# Reading an interface: a minibinder for a LytTR family regulator

The starting design is an 88-residue minibinder that lays its first strand along a strand of its target, a LytTR family transcriptional regulator from Bacteroidota. Its second strand meets a target helix, and its second helix crosses the target's sheet.

Target sequence: MIHISRSLPLPRPELVIRLESDASYTNIYYKNQPRPVLMSRTLLHFQRGLPSFWRVSKSALVNPAYVVGIVREDKKYYVRMTDDTLVLIARRRQEETLAALKAISQSD

Starting design: MSKEKVEELLKEFDELAKEAKKQGKLKGDEYVAALVEGPGGIYLEVNDKEISKKLMDVVLKIREEAAKDKKLLEEAVKALKEIIKKYQ

A model of the two together, with the target as the first chain:
């Protein structure tokens, strides 16, 4: 008997801009699609299959390939995405998110 | 057409970065980045929200203009890295 994997990979992860937790569901935002794809899986589930993505808060996972910068508004920091979305960086994630950005830009 | 447009955008980035350097604003708590699969990314600190936004907008326009031409995108990211190196 062959044990078949029960989960399909996320389609076209190279086109995913970001994922956002919505209660028991995850919203998956694709490039050039105005509406997210809704899936009944946790953000942690997707994070395990997307090791290059940044977990910037409990509710948000972002694809660094679609990041254009980190901006500060008042005392909060946000990742600016290519679709102009500002994704809040949780305070306890600020140092590691900035370090990830610096490390990627320095690695060439 | 795309190559010519990208070259215009690279010149705009250069002029913005040059002016920011002259004003002592290439340090701070705004972070311009472009993270592109393959050629890597750029990183530039800026101490001015308006200049930071303008630089980010130019990077976005370059990515959009070169999106369908992988070689052009690679050349553009390389050019951006050279511009940033020149002012740091």
């Amino acid at each position: 008997m062959i044990h078949i994997s029960r989960s399909l990979p996320l389609p076209r992860p190279e086109l995913v801009i970001r994922l956002e937790s919505d209660a028991s569901y995850t919203n998956i935002y694709y490039k050039n699609q105005p509406r997210p794809v809704l899936m009944s899986r946790t953000l942690l589930h997707f994070q395990r299959g997307l090791p290059s993505f940044w977990r910037v808060s409990k509710s948000a996972l972002v694809n660094p390939a679609y990041v254009v910068g980190i901006v500060r508004e008042d005392k909060k920091y946000y990742v600016r995405m290519t679709d102009d979305t500002l994704v809040l960086i949780a305070r306890r994630r600020q140092e590691e998110t900035l370090a990830a950005l610096k490390a990627i830009s320095q690695s060439d | 057409m795309s190559k010519e447009k990208v070259e215009e955008l690279l010149k705009e980035f250069d002029e913005l970065a040059k002016e920011a350097k002259k004003q002592g604003k290439l340090k701070g708590d705004e972070y311009v980045a472009a993270l592109v699969e393959g050629p890597g990314g750029i990183y530039l600190e800026v101490n001015d929200k308006e200049i930071s936004k303008k630089l980010m907008d130019v990077v976005l326009k370059i990515r959009e203009e070169a999106a369908k031409d992988k070689k052009l995108l690679e050349e553009a990211v390389k050019a951006l890295k050279e511009i940033i190196k020149k002012y740091q």

Binder Tyr31 and Ala33 form backbone hydrogen bonds with target Ile70 and Val68. Binder Leu35, Tyr43 and Met56 supply nonpolar packing, while binder Asp29, Lys49 and Asp57 form salt bridges with target Arg72, Glu73 and Arg80, respectively.

All structures and binding outcomes here are computed, and none has been checked by experiment. Each trial modifies the best design so far, called the incumbent, and is compared with it.

## Trial 1

Problem: What does Q23E/L73M do in the binder's first and third helices?

Solution: The pair is predicted to boost binding and becomes the incumbent. Neither position holds a steady target contact before or after. Binder Asp29 gains packing against target Tyr77, but the contacts offer no clear explanation, and neither replacement can be credited alone.

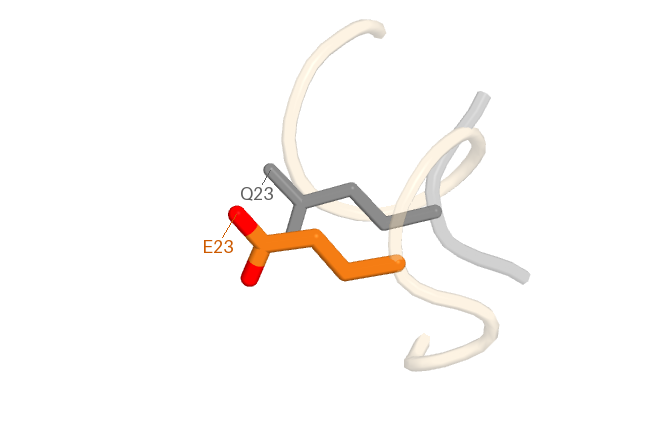
Q23E has no target residue near enough to draw; close-ups show old side chains in gray, new ones in orange and target residues in blue. Each close-up shows one of several predicted models, with close polar atoms joined by dashes; some don't hold up in repeat predictions, and the text doesn't count them.

## Trial 2

Problem: How does R63I fare in the second helix?

Solution: It is predicted to diminish binding sharply and is dropped. Binder Arg63 hydrogen-bonds to the backbone of target Ala65, whereas the variant cannot be placed reliably on the target. Isoleucine is short and has no side-chain donor, so losing that bond is a plausible cause.

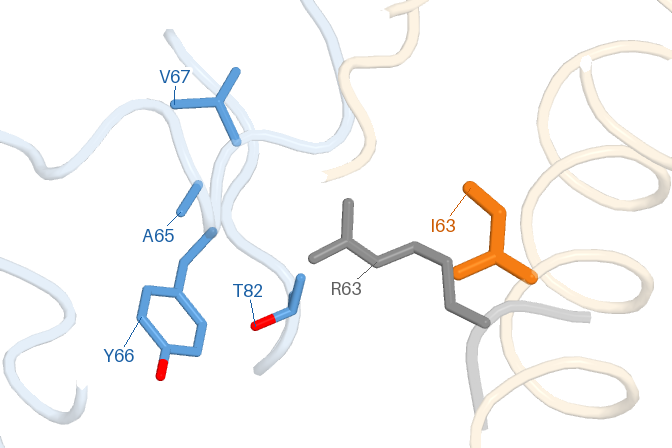
R63I is shown with target Ala65, Tyr66, Val67 and Thr82.

## Trial 3

Problem: What follows from I42R in the second strand?

Solution: Predicted binding gets a boost, and this variant becomes the incumbent. Binder Ile42 only grazes target Ser105, but arginine reaches target Asp108 and forms a salt bridge, a likely source of the gain. Binder Tyr43 and Arg63 add packing on target Ser105 and Thr82, respectively, and binder Lys53 no longer sits close to the like-charged target Arg80. Binder Asp29 and Ala33 give up packing on target Tyr77 and Leu101.

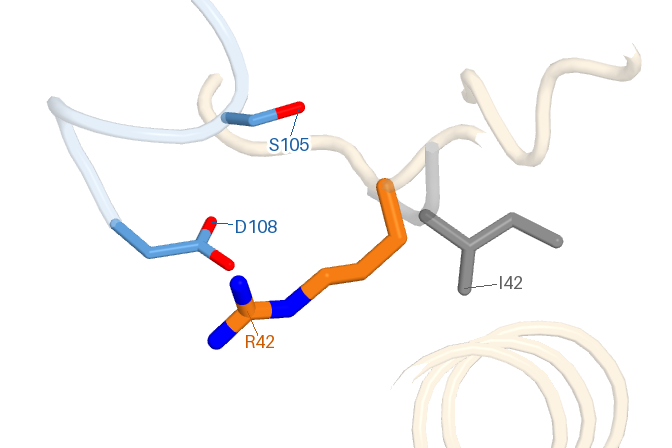
I42R is shown with target Ser105 and Asp108.

## Trial 4

Problem: How does D29G/E30D/G40K/L60N, spanning two loops, the first strand and the second helix, compare?

Solution: The set is predicted to diminish binding, so the incumbent stays. Binder Gly29 loses the salt bridge and packing with target Arg72, and the shorter Asp30 keeps its hydrogen bond to that residue's backbone but stops packing against it. Binder Leu35 also loses target Pro64 and Leu101. These losses may outweigh binder Lys40's packing on target Ser107 and binder Asn60's new hydrogen bond to the backbone of target Thr82.

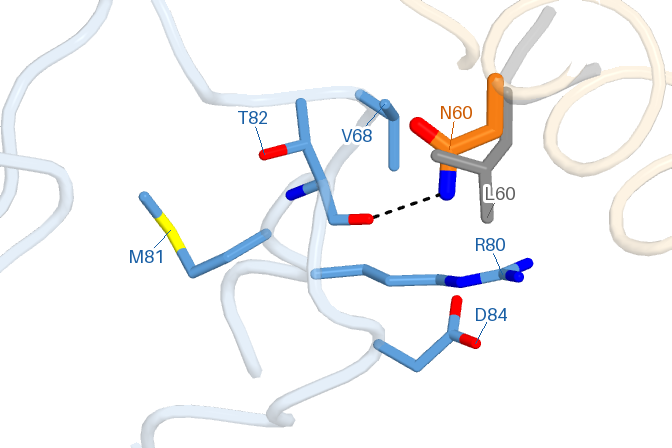
L60N is shown with target Val68, Arg80, Met81, Thr82 and Asp84.

## Trial 5

Problem: Does P39Q matter in the loop between the binder's strands?

Solution: Predicted binding is essentially unchanged, and the replacement is not kept. Neither the rigid proline nor the flexible, polar glutamine touches the target steadily.

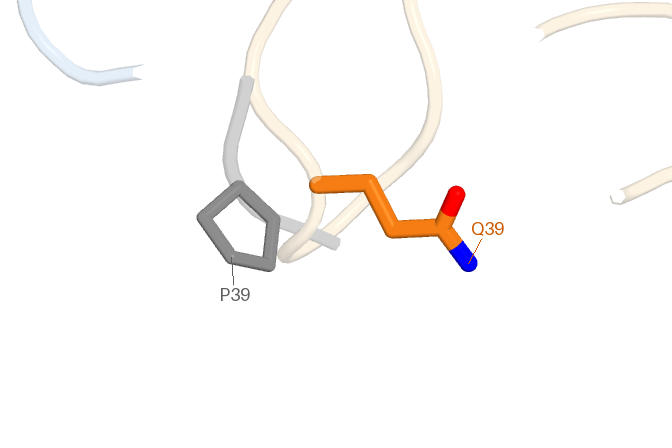
P39Q is shown with no target residue close enough to draw.

## Trial 6

Problem: What happens when A33G removes a methyl group from the first strand?

Solution: The replacement is predicted to diminish binding and is discarded. The backbone hydrogen bond to target Val68 survives, but binder Leu35 loses its packing on target Pro64. Glycine's flexibility may loosen the strand and the loop after it.

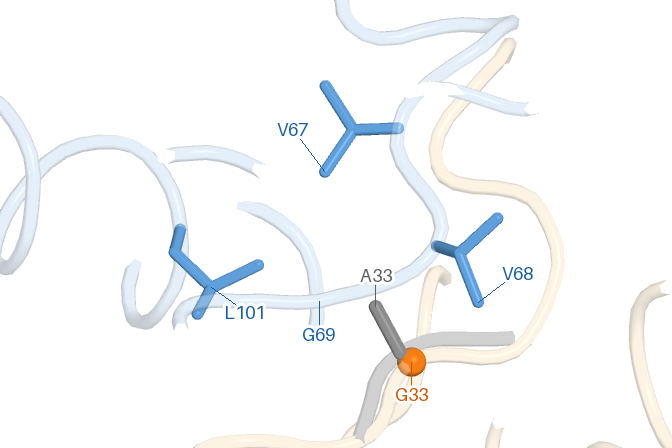
A33G is shown with target Val67, Val68, Gly69 and Leu101.

## Trial 7

Problem: What comes of E37K/R63Q, in a loop and the second helix?

Solution: Together they are predicted to diminish binding, leaving the incumbent in place. Binder Glu37 brushes target Glu14 and Ala65, while lysine makes no lasting contact. Binder Gln63 loses arginine's hydrogen bond to target Ala65 and only skims target Thr82; binder Leu35 again leaves target Pro64. Glutamine can donate hydrogen bonds but may lack the reach, although this pair cannot isolate its effect.

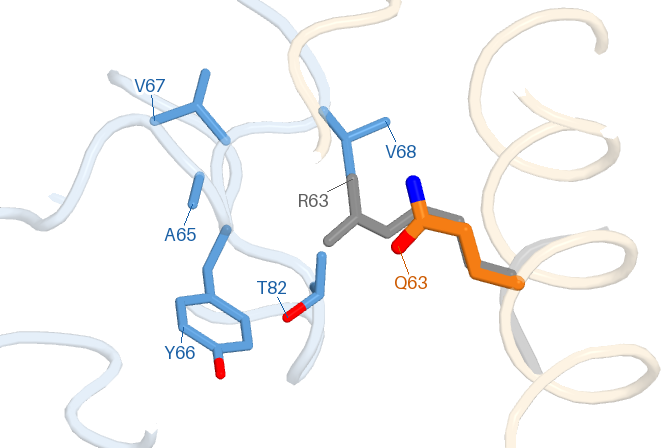
R63Q is shown with target Ala65, Tyr66, Val67, Val68 and Thr82.

## Trial 8

Problem: Where does Y31D/L35V/R42L/D57W, touching both strands, a loop and the second helix, lead?

Solution: The combination is predicted to diminish binding greatly and is set aside. No dependable pose emerges, so only the old contacts can guide us. Binder Tyr31 packs on target Ile70, Leu98 and Leu101, a nonpolar patch that probably suits aspartate poorly. Valine shortens the side chain that binder Leu35 lays against target Pro64, Val67 and Leu101. The other replacements remove the charges paired with target Asp108 and Arg80. Any of these could contribute.

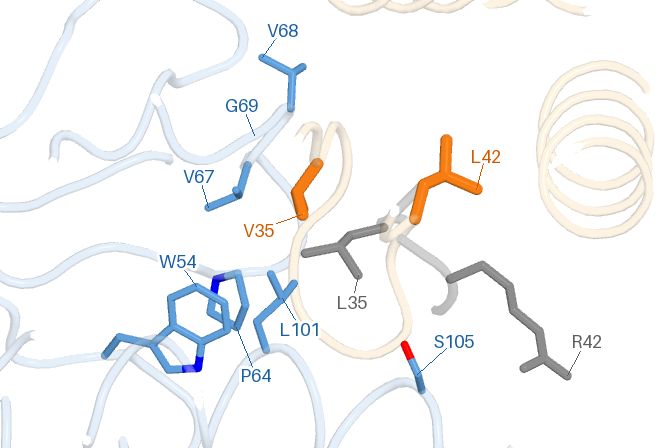
L35V and R42L, laid onto the earlier design's pose, are shown with target residues including Trp54, Pro64, Val67, Leu101 and Ser105.

## Trial 9

Problem: What is the effect of E30W/R42Y/L60E/R63M, in the strands and second helix?

Solution: This variant is predicted to diminish binding severely and is not retained. Its placement is uncertain. Binder Glu30, which lies against target Val71 and Arg72, becomes much bulkier. Tyrosine cannot reproduce binder Arg42's salt bridge, nor methionine binder Arg63's hydrogen bond. Glutamate puts a charge where binder Leu60 packs on target Thr82, near the acidic target Asp84. The individual effects cannot be separated.

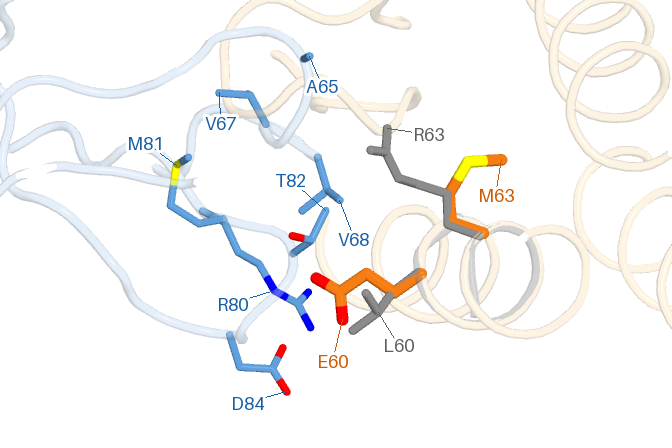
L60E and R63M, laid onto the earlier design's pose, are shown with target residues including Ala65, Val68, Thr82 and Asp84.

## Trial 10

Problem: How do the aromatic rings of V36W/L60H fare, in a loop and the second helix?

Solution: They are predicted to diminish binding, and the incumbent holds. Binder Trp36, like valine, hardly meets target Ala65. Binder His60 keeps the packing on target Thr82 and adds a hydrogen bond to its backbone, while binder Arg42 gains one to target Ser105. However, binder Leu35 trades target Pro64 for Ile104, and binder Lys53 approaches target Arg80. Extra hydrogen bonds apparently need not improve the overall fit.

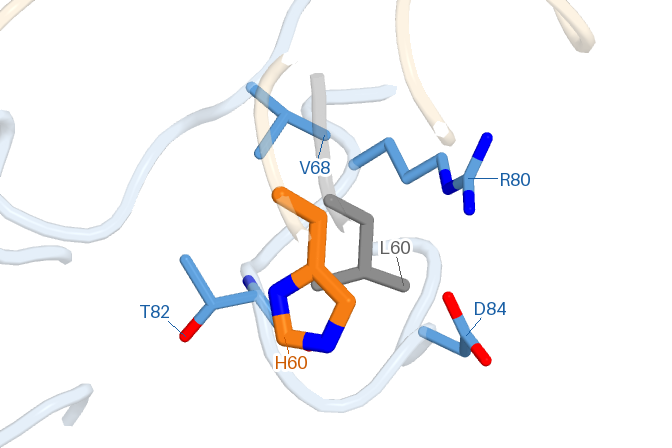
L60H is shown with target Val68, Arg80, Thr82 and Asp84.

## Trial 11

Problem: What does removing two charges with D29A/K53V do, in a loop and the second helix?

Solution: The pair is predicted to diminish binding and goes no further. Binder Ala29 still packs on target Arg72 but cannot form the salt bridge. Binder Val53, like lysine, makes only glancing contact with target Arg80. The lost bridge may matter, but so may valine's poor suitability for helices.

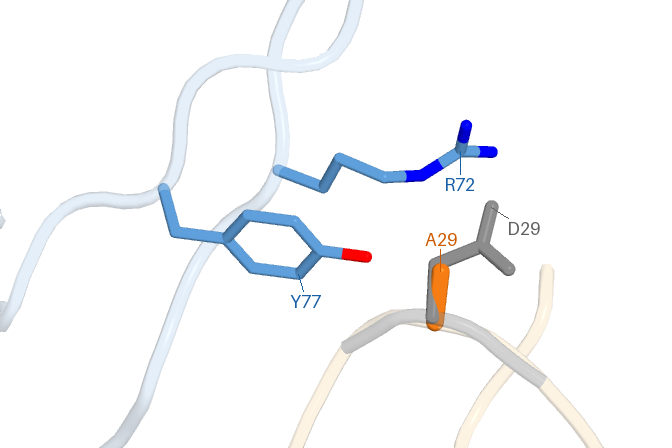
D29A is shown with target Arg72 and Tyr77.

## Trial 12

Problem: What results from Y43N/D57Q, in the second strand and second helix?

Solution: These replacements are predicted to diminish binding substantially, so neither is kept. Binder Tyr43 spreads across target Leu101, Lys102 and Ser105, whereas the smaller asparagine reaches only Leu101. Neutral Gln57 loses the salt bridge to target Arg80. Binder Leu35 gains target Ile104, which seems too little to compensate.

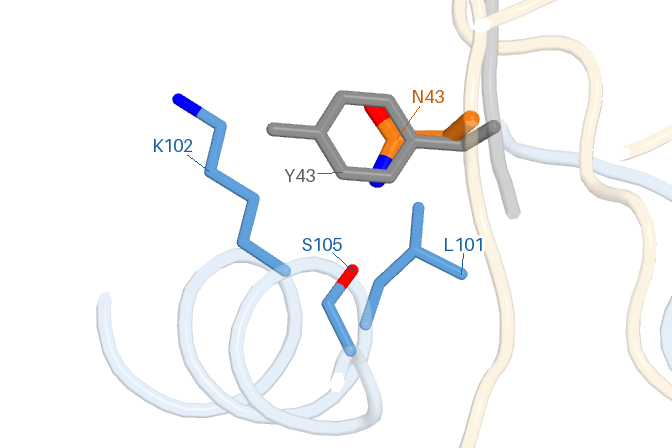
Y43N is shown with target Leu101, Lys102 and Ser105.

## Trial 13

Problem: How does V36P affect the loop after the first strand?

Solution: It leaves predicted binding about level, and the incumbent remains. Both residues only graze target Ala65, and the loop appears to tolerate proline's constrained backbone.

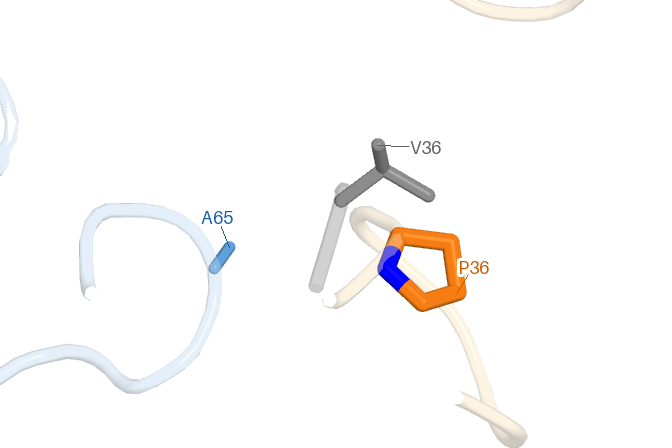
V36P is shown with target Ala65.

## Trial 14

Problem: What does A34V/S52A/L60M/E82K do, in the first strand and the second and third helices?

Solution: The set is predicted to boost binding and becomes the incumbent. Binder Leu60 packs only on target Thr82, while the longer, flexible methionine also reaches target Val68 and Asp84. Binder Leu35 and Met56 gain target Trp54 and Val68, respectively, though binder Lys53 again nears target Arg80.

The other three positions have no steady target contact before or after, but valine suits strands and alanine suits helices, so they could help through the fold. Methionine's broader packing is an appealing explanation that no variant tests alone.

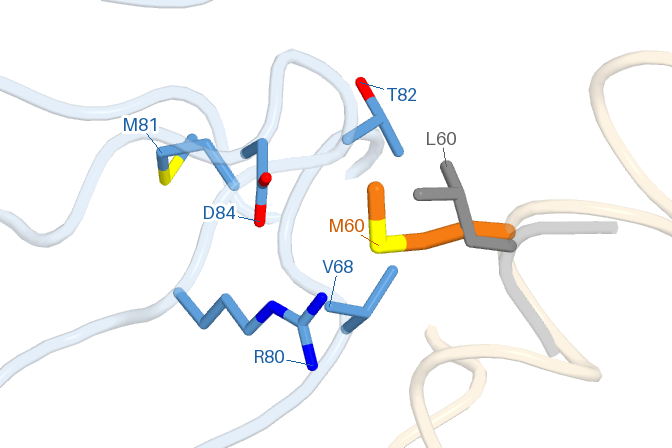
L60M is shown with target Val68, Arg80, Met81, Thr82 and Asp84.

## Trial 15

Problem: What changes with D29Y, in the loop before the first strand?

Solution: Predicted binding scarcely moves, and the incumbent keeps aspartate. Binder Tyr29 exchanges the salt bridge with target Arg72 for packing against it. An aromatic face can suit arginine, which suggests that the charge is replaceable here.

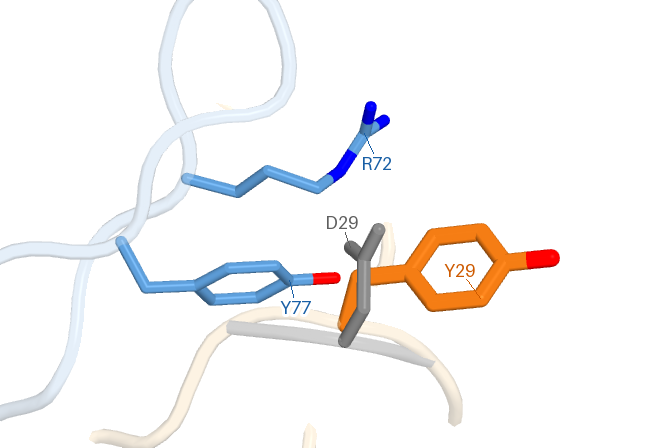
D29Y is shown with target Arg72 and Tyr77.

## Trial 16

Problem: How does M56F, one hydrophobic residue for another in the second helix, perform?

Solution: It is predicted to diminish binding drastically and is dropped. Both side chains pack on target Val68, Gly69, Val71 and Arg80. Yet binder Asp57 loses its salt bridge to target Arg80, and binder Arg63 its hydrogen bond to target Ala65, despite a new bridge between binder Lys85 and target Asp108. The rigid ring may displace the helix enough to break these neighboring contacts.

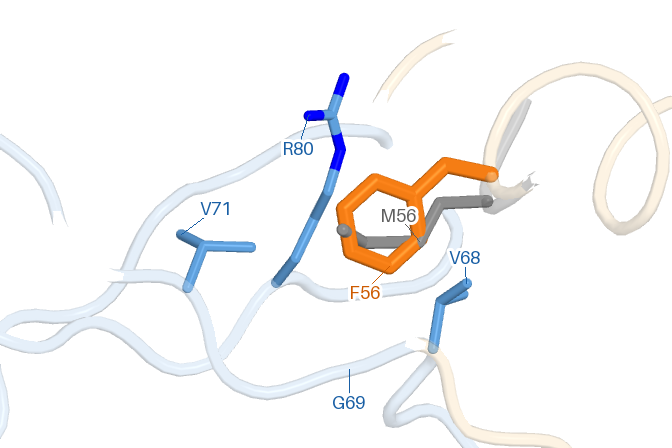
M56F is shown with target Val68, Gly69, Val71 and Arg80.

## What the predictions favor

The best design is the incumbent from trial 14, carrying Q23E/A34V/I42R/S52A/L60M/L73M/E82K. It has a confidently modelled interface and is predicted to bind far better than the start.

Final design: MSKEKVEELLKEFDELAKEAKKEGKLKGDEYVAVLVEGPGGRYLEVNDKEIAKKLMDVVMKIREEAAKDKKLMEEAVKALKKIIKKYQ

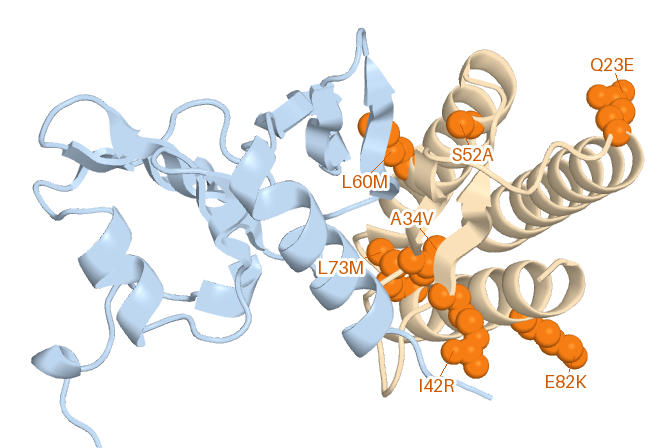
The final complex shows the target in pale blue and the binder in pale orange, with side chains that differ from the start as orange spheres.

The predictions favor a binder strand paired with target Val68 and Ile70, with alanine rather than glycine at binder position 33. Around it, binder Tyr31 and Tyr43 supply broad aromatic surfaces against the target helix bearing Leu98 and Leu101. Binder Leu35 fills the nonpolar patch at target Trp54 and Pro64, and losing its Pro64 contact repeatedly accompanies weaker predicted binding.

Along the second helix, the favored arrangement has flexible methionines at binder positions 56 and 60, an acid at 57 facing target Arg80, and an arginine at 63 reaching the backbone of target Ala65. Binder Lys49 pairs with target Glu73. Arginine is preferred to isoleucine at binder position 42, although its salt bridge is not among the final model's contacts; there, neighboring Gly41 hydrogen-bonds to target Ile104 and Ser105.

Binder position 29 accepts aspartate or tyrosine against target Arg72, and positions 36 and 39 each tolerate some change. The clearest things to avoid are phenylalanine at 56, isoleucine at 63, and combinations that shrink the packing side chains while removing the charges that match the target.